The target is the bacterial large ribosomal subunit protein uL23, and the binder is a nanobody (VHH). The site on uL23 spans helices, strands and adjoining loops.

Target sequence: MKHPTQVIVRPLITEKGTMLRMLHNQYLFEVADDATKIDIKHALKQLYNVDAVKVRTMWVKPKPKRFGMRSQGYTKAWKKAIVTLKPDQTIEDFNL

Starting nanobody sequence: QGQLVESGGGLVQPGGSLRLSCADAGDTSQTFYRAWYRQAPGKERELVARIYQNGITEYADFVKGRFTISRDNAKSTLYLQMNSLKPEDTAMYYCARKQYDESAKSLKTYWGQGTRVTVSA

Numbering runs sequentially along each chain rather than by an antibody scheme. In the starting complex, CDR1 meets target H3, T5, I8 and D93; CDR2 meets target R10, P11 and D93; and CDR3 reaches target H3, P4, Q46 to Y48 and D93. All structures and binding changes are computed predictions, not measurements. Each step mutates the baseline, the best design up to that point.

## Step 1: F32V/N54Y

The binder receives F32V/N54Y, and predicted binding declines. In the baseline, F32 of CDR1 rests against target T5 and I8, while N54 of CDR2 only grazes target V9, R10 and E30. The variant cannot be placed reliably. Valine may be too small to cover the patch under the phenyl ring, although the added tyrosine could also be responsible.

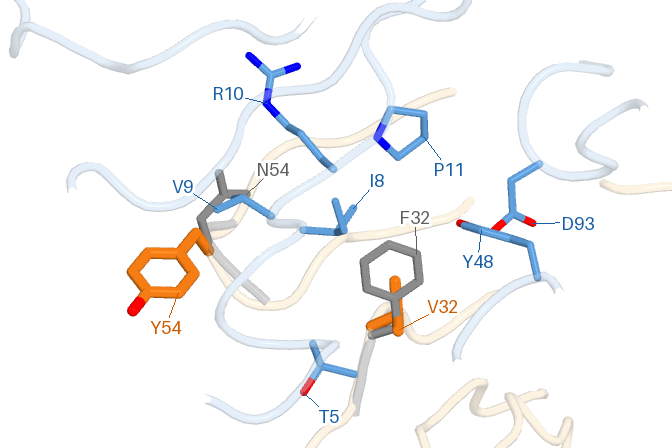
F32V/N54Y is overlaid on the baseline pose near target T5, I8, V9 and R10, with old side chains gray, new ones orange and target residues blue. Here and below, any dashes link polar atoms that lie close in one sampled model; the description keeps to bonds found in a majority of the models.

## Step 2: Y52Q

The Y52Q variant is evaluated and predicted to be detrimental. Binder Y52, in CDR2, lies against the target strand residues R10 and P11, whereas glutamine yields no dependable pose. Aromatic rings pair well with arginine and proline, and a flexible amide probably cannot supply the same flat surface.

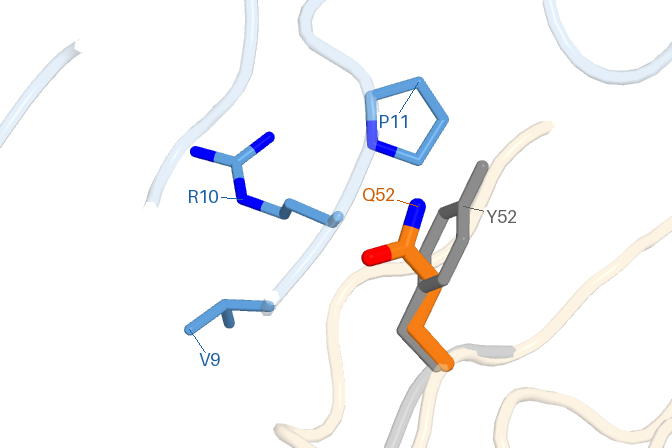
Y52Q is overlaid on the baseline pose beside target V9, R10 and P11.

## Step 3: Y52D

Against the baseline, Y52D ranks lower for predicted binding. Aspartate could in principle pair with target R10, but the modelled complex is too uncertain to show this. A negative charge here does not appear to replace the ring's packing against target R10 and P11. The starting design remains the baseline.

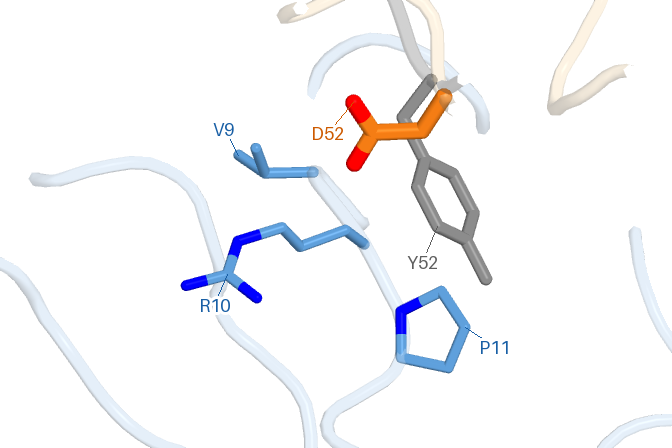
Y52D is shown with target V9, R10 and P11.

## Step 4: K105P/S106G

K105P/S106G is introduced into CDR3, and predicted binding improves. Previously, binder K105 only brushes target Q46, and S106 makes marginal contact with target Q46 and L47. Now P105 packs against target N49, and G106 forms a backbone-to-backbone hydrogen bond with target Q46. A rigid proline followed by a flexible glycine may shape the loop to fit this helix end, though their contributions are not separated.

Elsewhere, binder F32 gains packing with target L47, and binder R50 with target D93. The binder gives up the Q30 hydrogen bond to target H3, the K98 salt bridge to target D93 and the L107 contact with target Y48. Both mutations are carried forward.

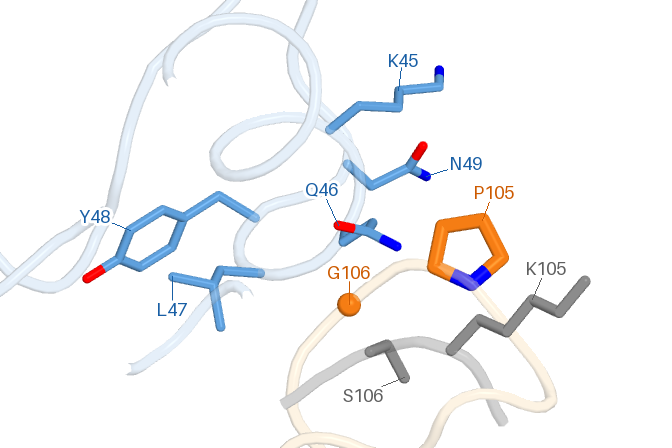
K105P/S106G is shown along target K45 to N49.

## Step 5: Y100W/L107P

Evaluation of Y100W/L107P predicts a strongly detrimental effect. In the baseline CDR3, Y100 contacts target H3, P4, Q46 and L47 and hydrogen-bonds to Q46, while L107 packs against target L47 and pairs with its backbone. No reliable pose emerges for the variant. Proline lacks an amide hydrogen and could disrupt that pairing, and the bulk of tryptophan may add to the cost.

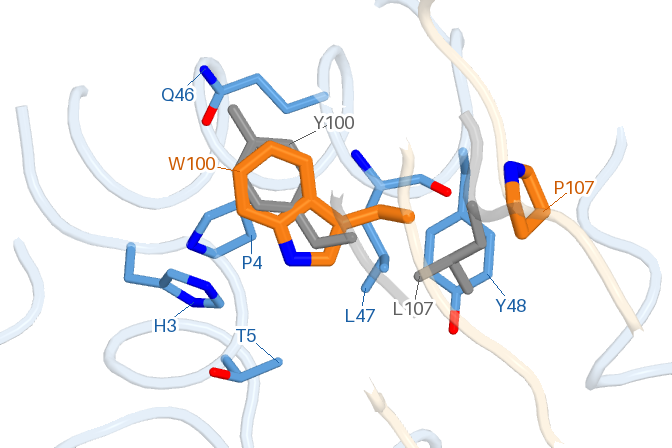
Y100W/L107P is shown with target H3, P4, Q46 and L47.

## Step 6: Y52I/E58I

Compared with the baseline, Y52I/E58I ranks far lower in predicted binding. Of these CDR2 residues, Y52 covers target R10 and P11, while E58 only skirts target P11, I13 and L96. The variant's contacts cannot be assigned. The result fits the preference for tyrosine seen at position 52, but E58I may contribute.

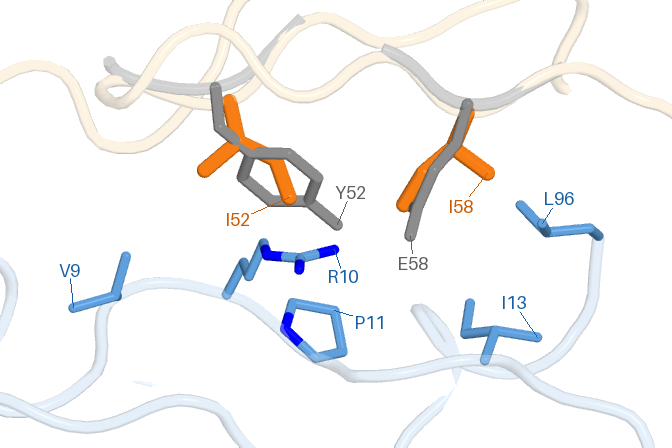
Y52I/E58I is overlaid on the baseline pose near target R10, P11, I13 and L96.

## Step 7: R50N/Y100L

The binder is changed by R50N/Y100L, and the computed outcome is a decline. Baseline R50, in CDR2, packs against target D93, forms a salt bridge with it and hydrogen-bonds to its backbone. Binder Y100 spans target H3, P4, Q46 and L47. The variant's placement is uncertain. Short, neutral asparagine cannot keep the salt bridge, a plausible cause that is not separable from the leucine's effect.

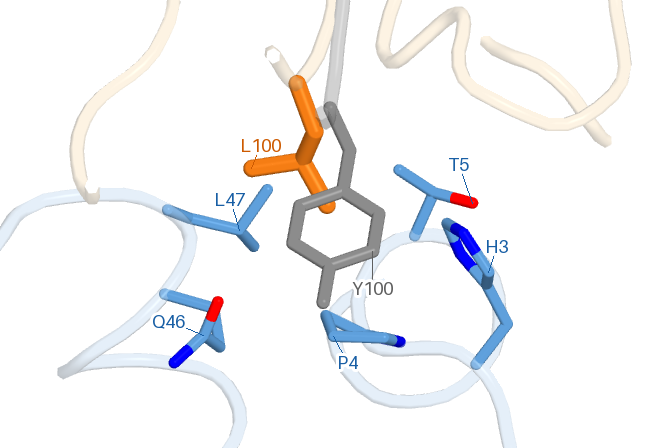
Y100L is shown with target H3, P4, Q46 and L47.

## Step 8: R50Y

R50Y is assessed alone and predicted to be highly detrimental. The arginine's hold on target D93 gives way to a complex with no well-defined pose. Tyrosine is large and can donate a hydrogen bond, so the loss suggests that arginine's positive charge and flexible reach matter here.

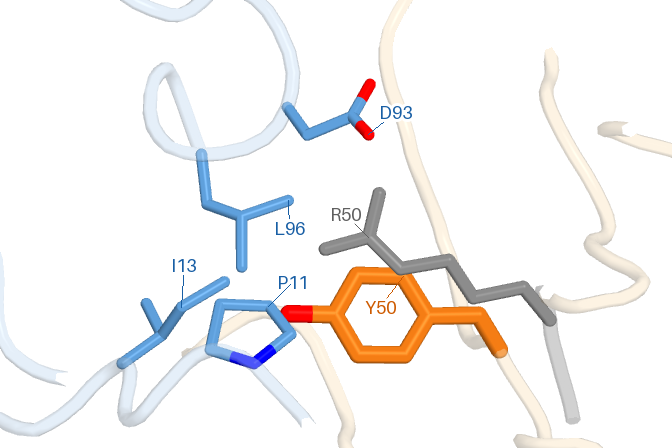
R50Y is shown with target P11, I13, D93 and L96.

## Step 9: F32P

Relative to the baseline, F32P ranks much lower for modelled binding. Binder F32 sits on a largely hydrophobic patch formed by target T5, I8, L47 and Y48; the proline variant has no trustworthy placement. Proline probably leaves much of this patch uncovered and may also distort CDR1.

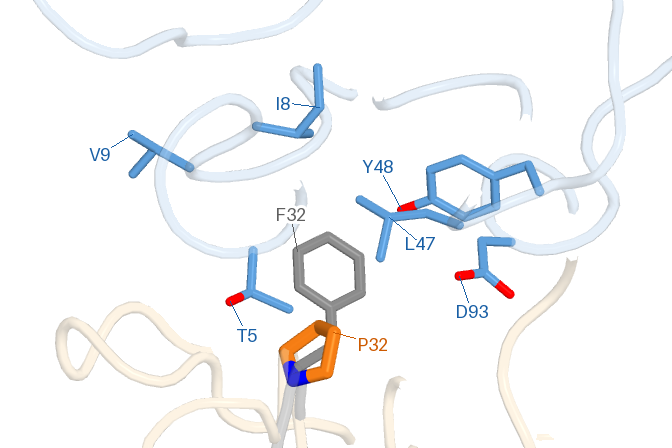
F32P is shown with target T5, I8, L47 and Y48.

## Step 10: Y33F/E58A

With Y33F/E58A in the binder, predicted binding falls sharply. Y33 of CDR1 packs against and hydrogen-bonds to target D93, whereas binder E58 is peripheral. The new interface is unresolved. Removing the tyrosine hydroxyl is a reasonable explanation, but an effect of losing the glutamate cannot be excluded.

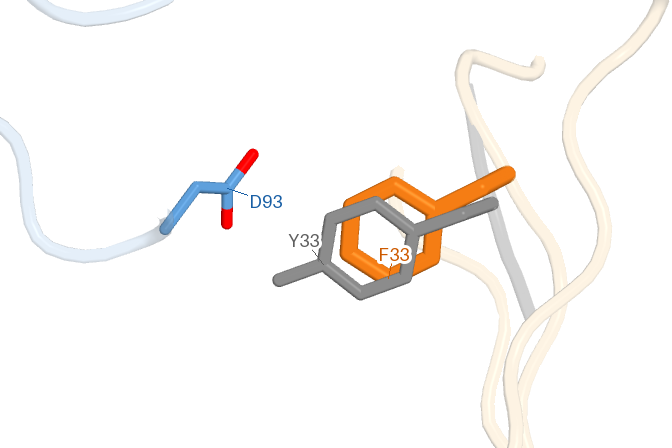
Y33F is shown beside target D93.

## Step 11: P105G/G106S

The P105G/G106S variant is evaluated, and the prediction is strongly unfavorable. Baseline P105 touches target N49 and G106 bonds to the backbone of target Q46, while the variant settles into no reliable arrangement. Moving glycine one position earlier and removing proline may change the turn that supports these contacts.

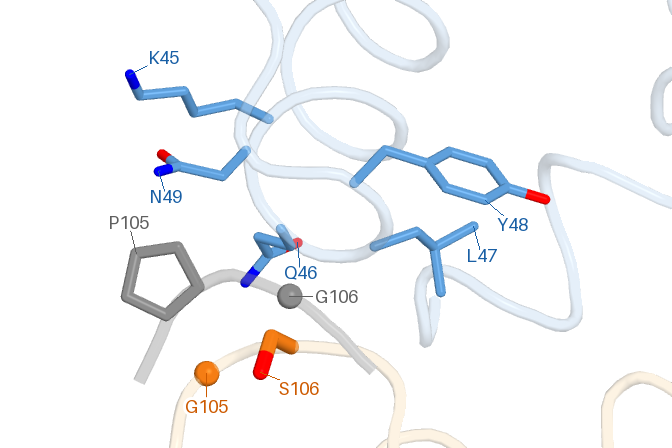
P105G/G106S is shown along target K45 to N49.

## Step 12: E58A/G106I

Set against the baseline, E58A/G106I ranks far lower for expected binding. Binder E58 has little contact to lose, but G106 provides the backbone hydrogen bond to target Q46. The variant cannot be positioned with confidence. A β-branched isoleucine may resist the conformation that glycine adopts, although E58A again confounds the comparison.

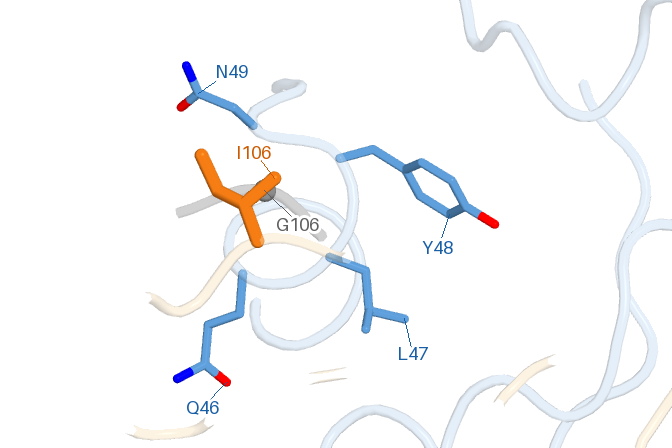
G106I is shown with target Q46 to N49.

## Step 13: Y100T

The mutation Y100T is made, and the predicted outcome is an improvement. Tyrosine spreads across target H3, P4, Q46 and L47, hydrogen-bonding to Q46. Threonine instead concentrates on target H3, with both packing and a hydrogen bond. Binder S29 also gains a backbone hydrogen bond to target T5. The smaller side chain may let CDR1 and CDR3 settle more favorably against the target's N-terminal segment. Y100T joins K105P/S106G in the baseline.

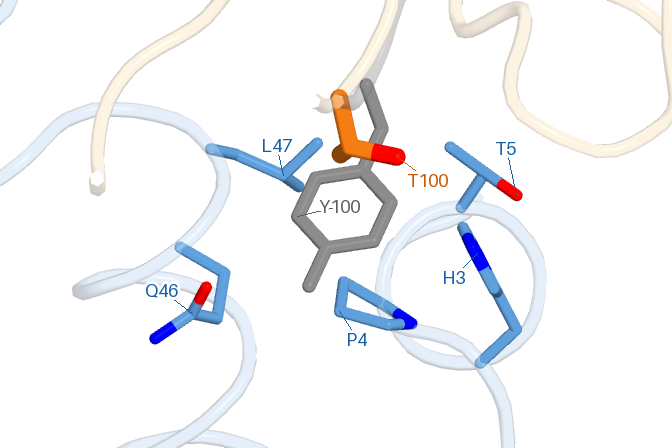
Y100T is shown with target H3, P4, T5, Q46 and L47.

## Step 14: Q30N/G106S

On evaluation, Q30N/G106S is predicted to be detrimental. In CDR1, position 30 trades packing against target H3 for a hydrogen bond to it. Binder S106 contacts target Y48 and N49 but lacks glycine's backbone bond to target Q46. Binder L107 gains contact with target Y48, while P105 loses target N49. The new contacts seem not to repay the disturbed turn, though Q30N may share the cost.

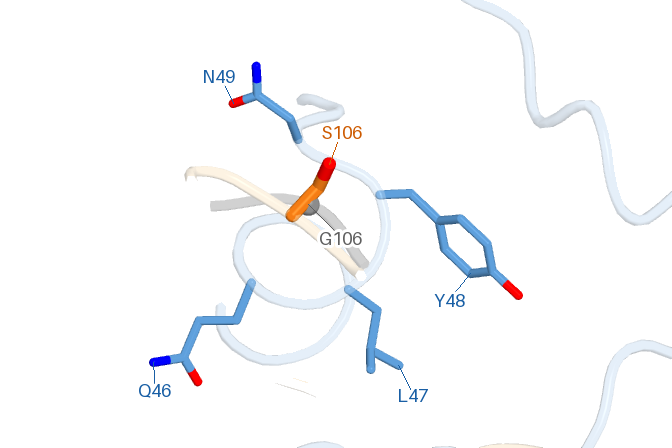
G106S is shown with target Q46, L47, Y48 and N49.

## Step 15: G106D

Benchmarked against the baseline, G106D ranks far lower in computed binding. Glycine pairs with the backbone of target Q46, whereas aspartate leaves the pose undetermined. This single mutation shows that binder position 106 is sensitive in its own right. Together with the serine and isoleucine variants, it suggests that the turn works best without a side chain there.

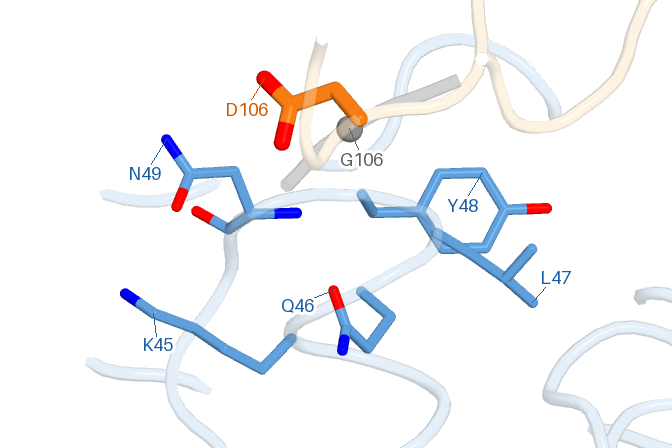
G106D is shown along target K45 to N49.

## Step 16: Y52H/T100S

The binder takes Y52H/T100S, and modelled binding declines. H52 keeps the tyrosine's contact with target R10 but not with P11. S100 loses the threonine's packing and hydrogen bond with target H3 and only skims target T5, Q46 and L47. Each mutation shrinks a side chain and sheds contact, so either or both may explain the result.

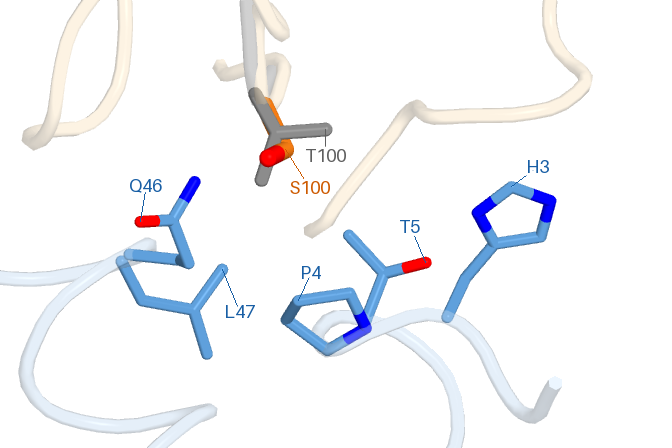
T100S is shown with target H3, T5, Q46 and L47.

## Step 17: S29N

S29N is assessed and predicted to be essentially inconsequential. Binder S29, in CDR1, makes a backbone hydrogen bond to target T5, which N29 approaches only loosely. That bond may contribute little, or its loss may be offset in a way the contacts do not reveal. The baseline keeps serine.

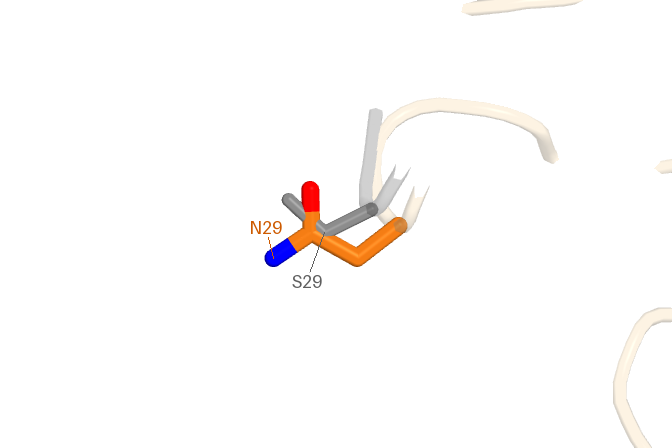
S29N is shown with no target residue close enough to be drawn.

## Step 18: N54L/I56D

Compared with the baseline, N54L/I56D ranks higher for predicted binding. In CDR2, N54 scarcely reaches target V9, whereas L54 packs against it. D56 retains the isoleucine's packing with target R10 and adds a salt bridge, although it also lies near the negative charge of target E30. The hydrophobic contact and the charge pair together appear to outweigh any repulsion, but neither is tested alone. Both mutations enter the baseline.

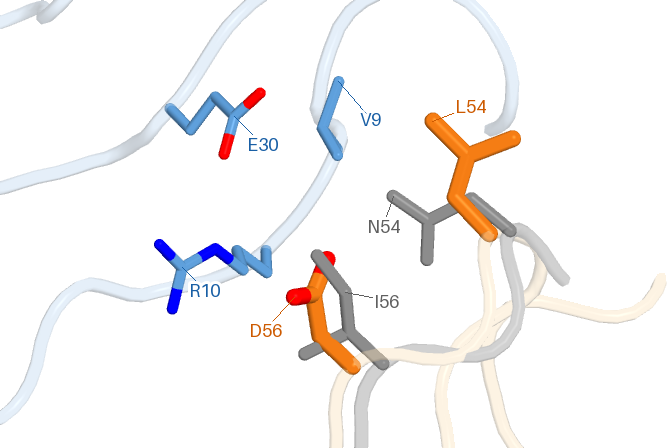
N54L/I56D is shown with target V9, R10 and E30.

## Step 19: D56L/L107I

D56L/L107I is introduced, and the predicted outcome is a large decline. Baseline D56 pairs with target R10, and L107 engages target L47 through packing and a backbone hydrogen bond. No dependable complex is obtained for the variant. Leucine at 56 cannot form the salt bridge, yet earlier baselines hold a pose with isoleucine there, so β-branching at 107 may also matter.

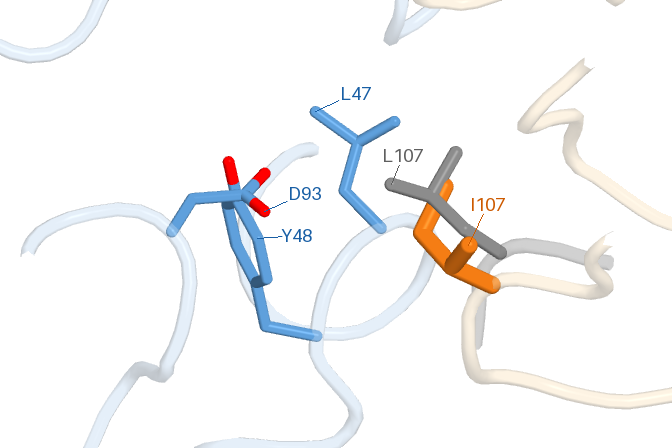
L107I is shown with target L47, Y48 and D93.

## Final design and target preferences

The best design is the step 18 variant, which carries N54L/I56D/Y100T/K105P/S106G. It ranks far above the start in predicted binding, and its interface is modelled with confidence.

Final nanobody sequence: QGQLVESGGGLVQPGGSLRLSCADAGDTSQTFYRAWYRQAPGKERELVARIYQLGDTEYADFVKGRFTISRDNAKSTLYLQMNSLKPEDTAMYYCARKQTDESAPGLKTYWGQGTRVTVSA

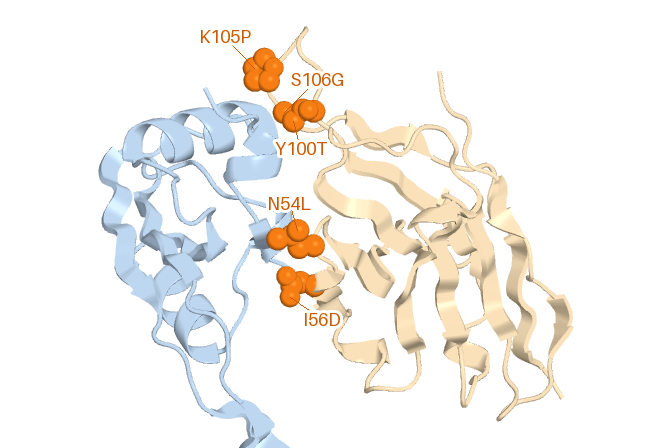
The final complex is shown with the target in pale blue, the binder in pale orange and side chains that differ from the start as orange spheres.

The predictions favor a binder with an aromatic F32 over target I8, L47 and Y48, and with a hydroxyl-bearing Y33 and a positively charged R50 at target D93. Along the target strand, they favor tyrosine at binder position 52 against R10 and P11, together with the combination of a hydrophobic residue at 54 for V9 and an acidic one at 56 for R10.

In CDR3, the preferred arrangement is P105 against target N49, followed by G106 and L107 bonded to the backbone of target Q46 and L47. Threonine is favored over tyrosine at 100. In the final model it joins binder Q30 in packing against target H3, although its earlier hydrogen bond is no longer seen. Binder position 29 accepts serine or asparagine.

The predictions most directly disfavor proline at binder position 32, tyrosine at 50, glutamine or aspartate at 52, and aspartate at 106. Paired mutations also caution against other side chains at 106, removal of the Y33 hydroxyl, and proline or isoleucine at 107. Binder E58 makes little contact, but every variant that replaces it fares far worse, so it cannot be assumed free to vary.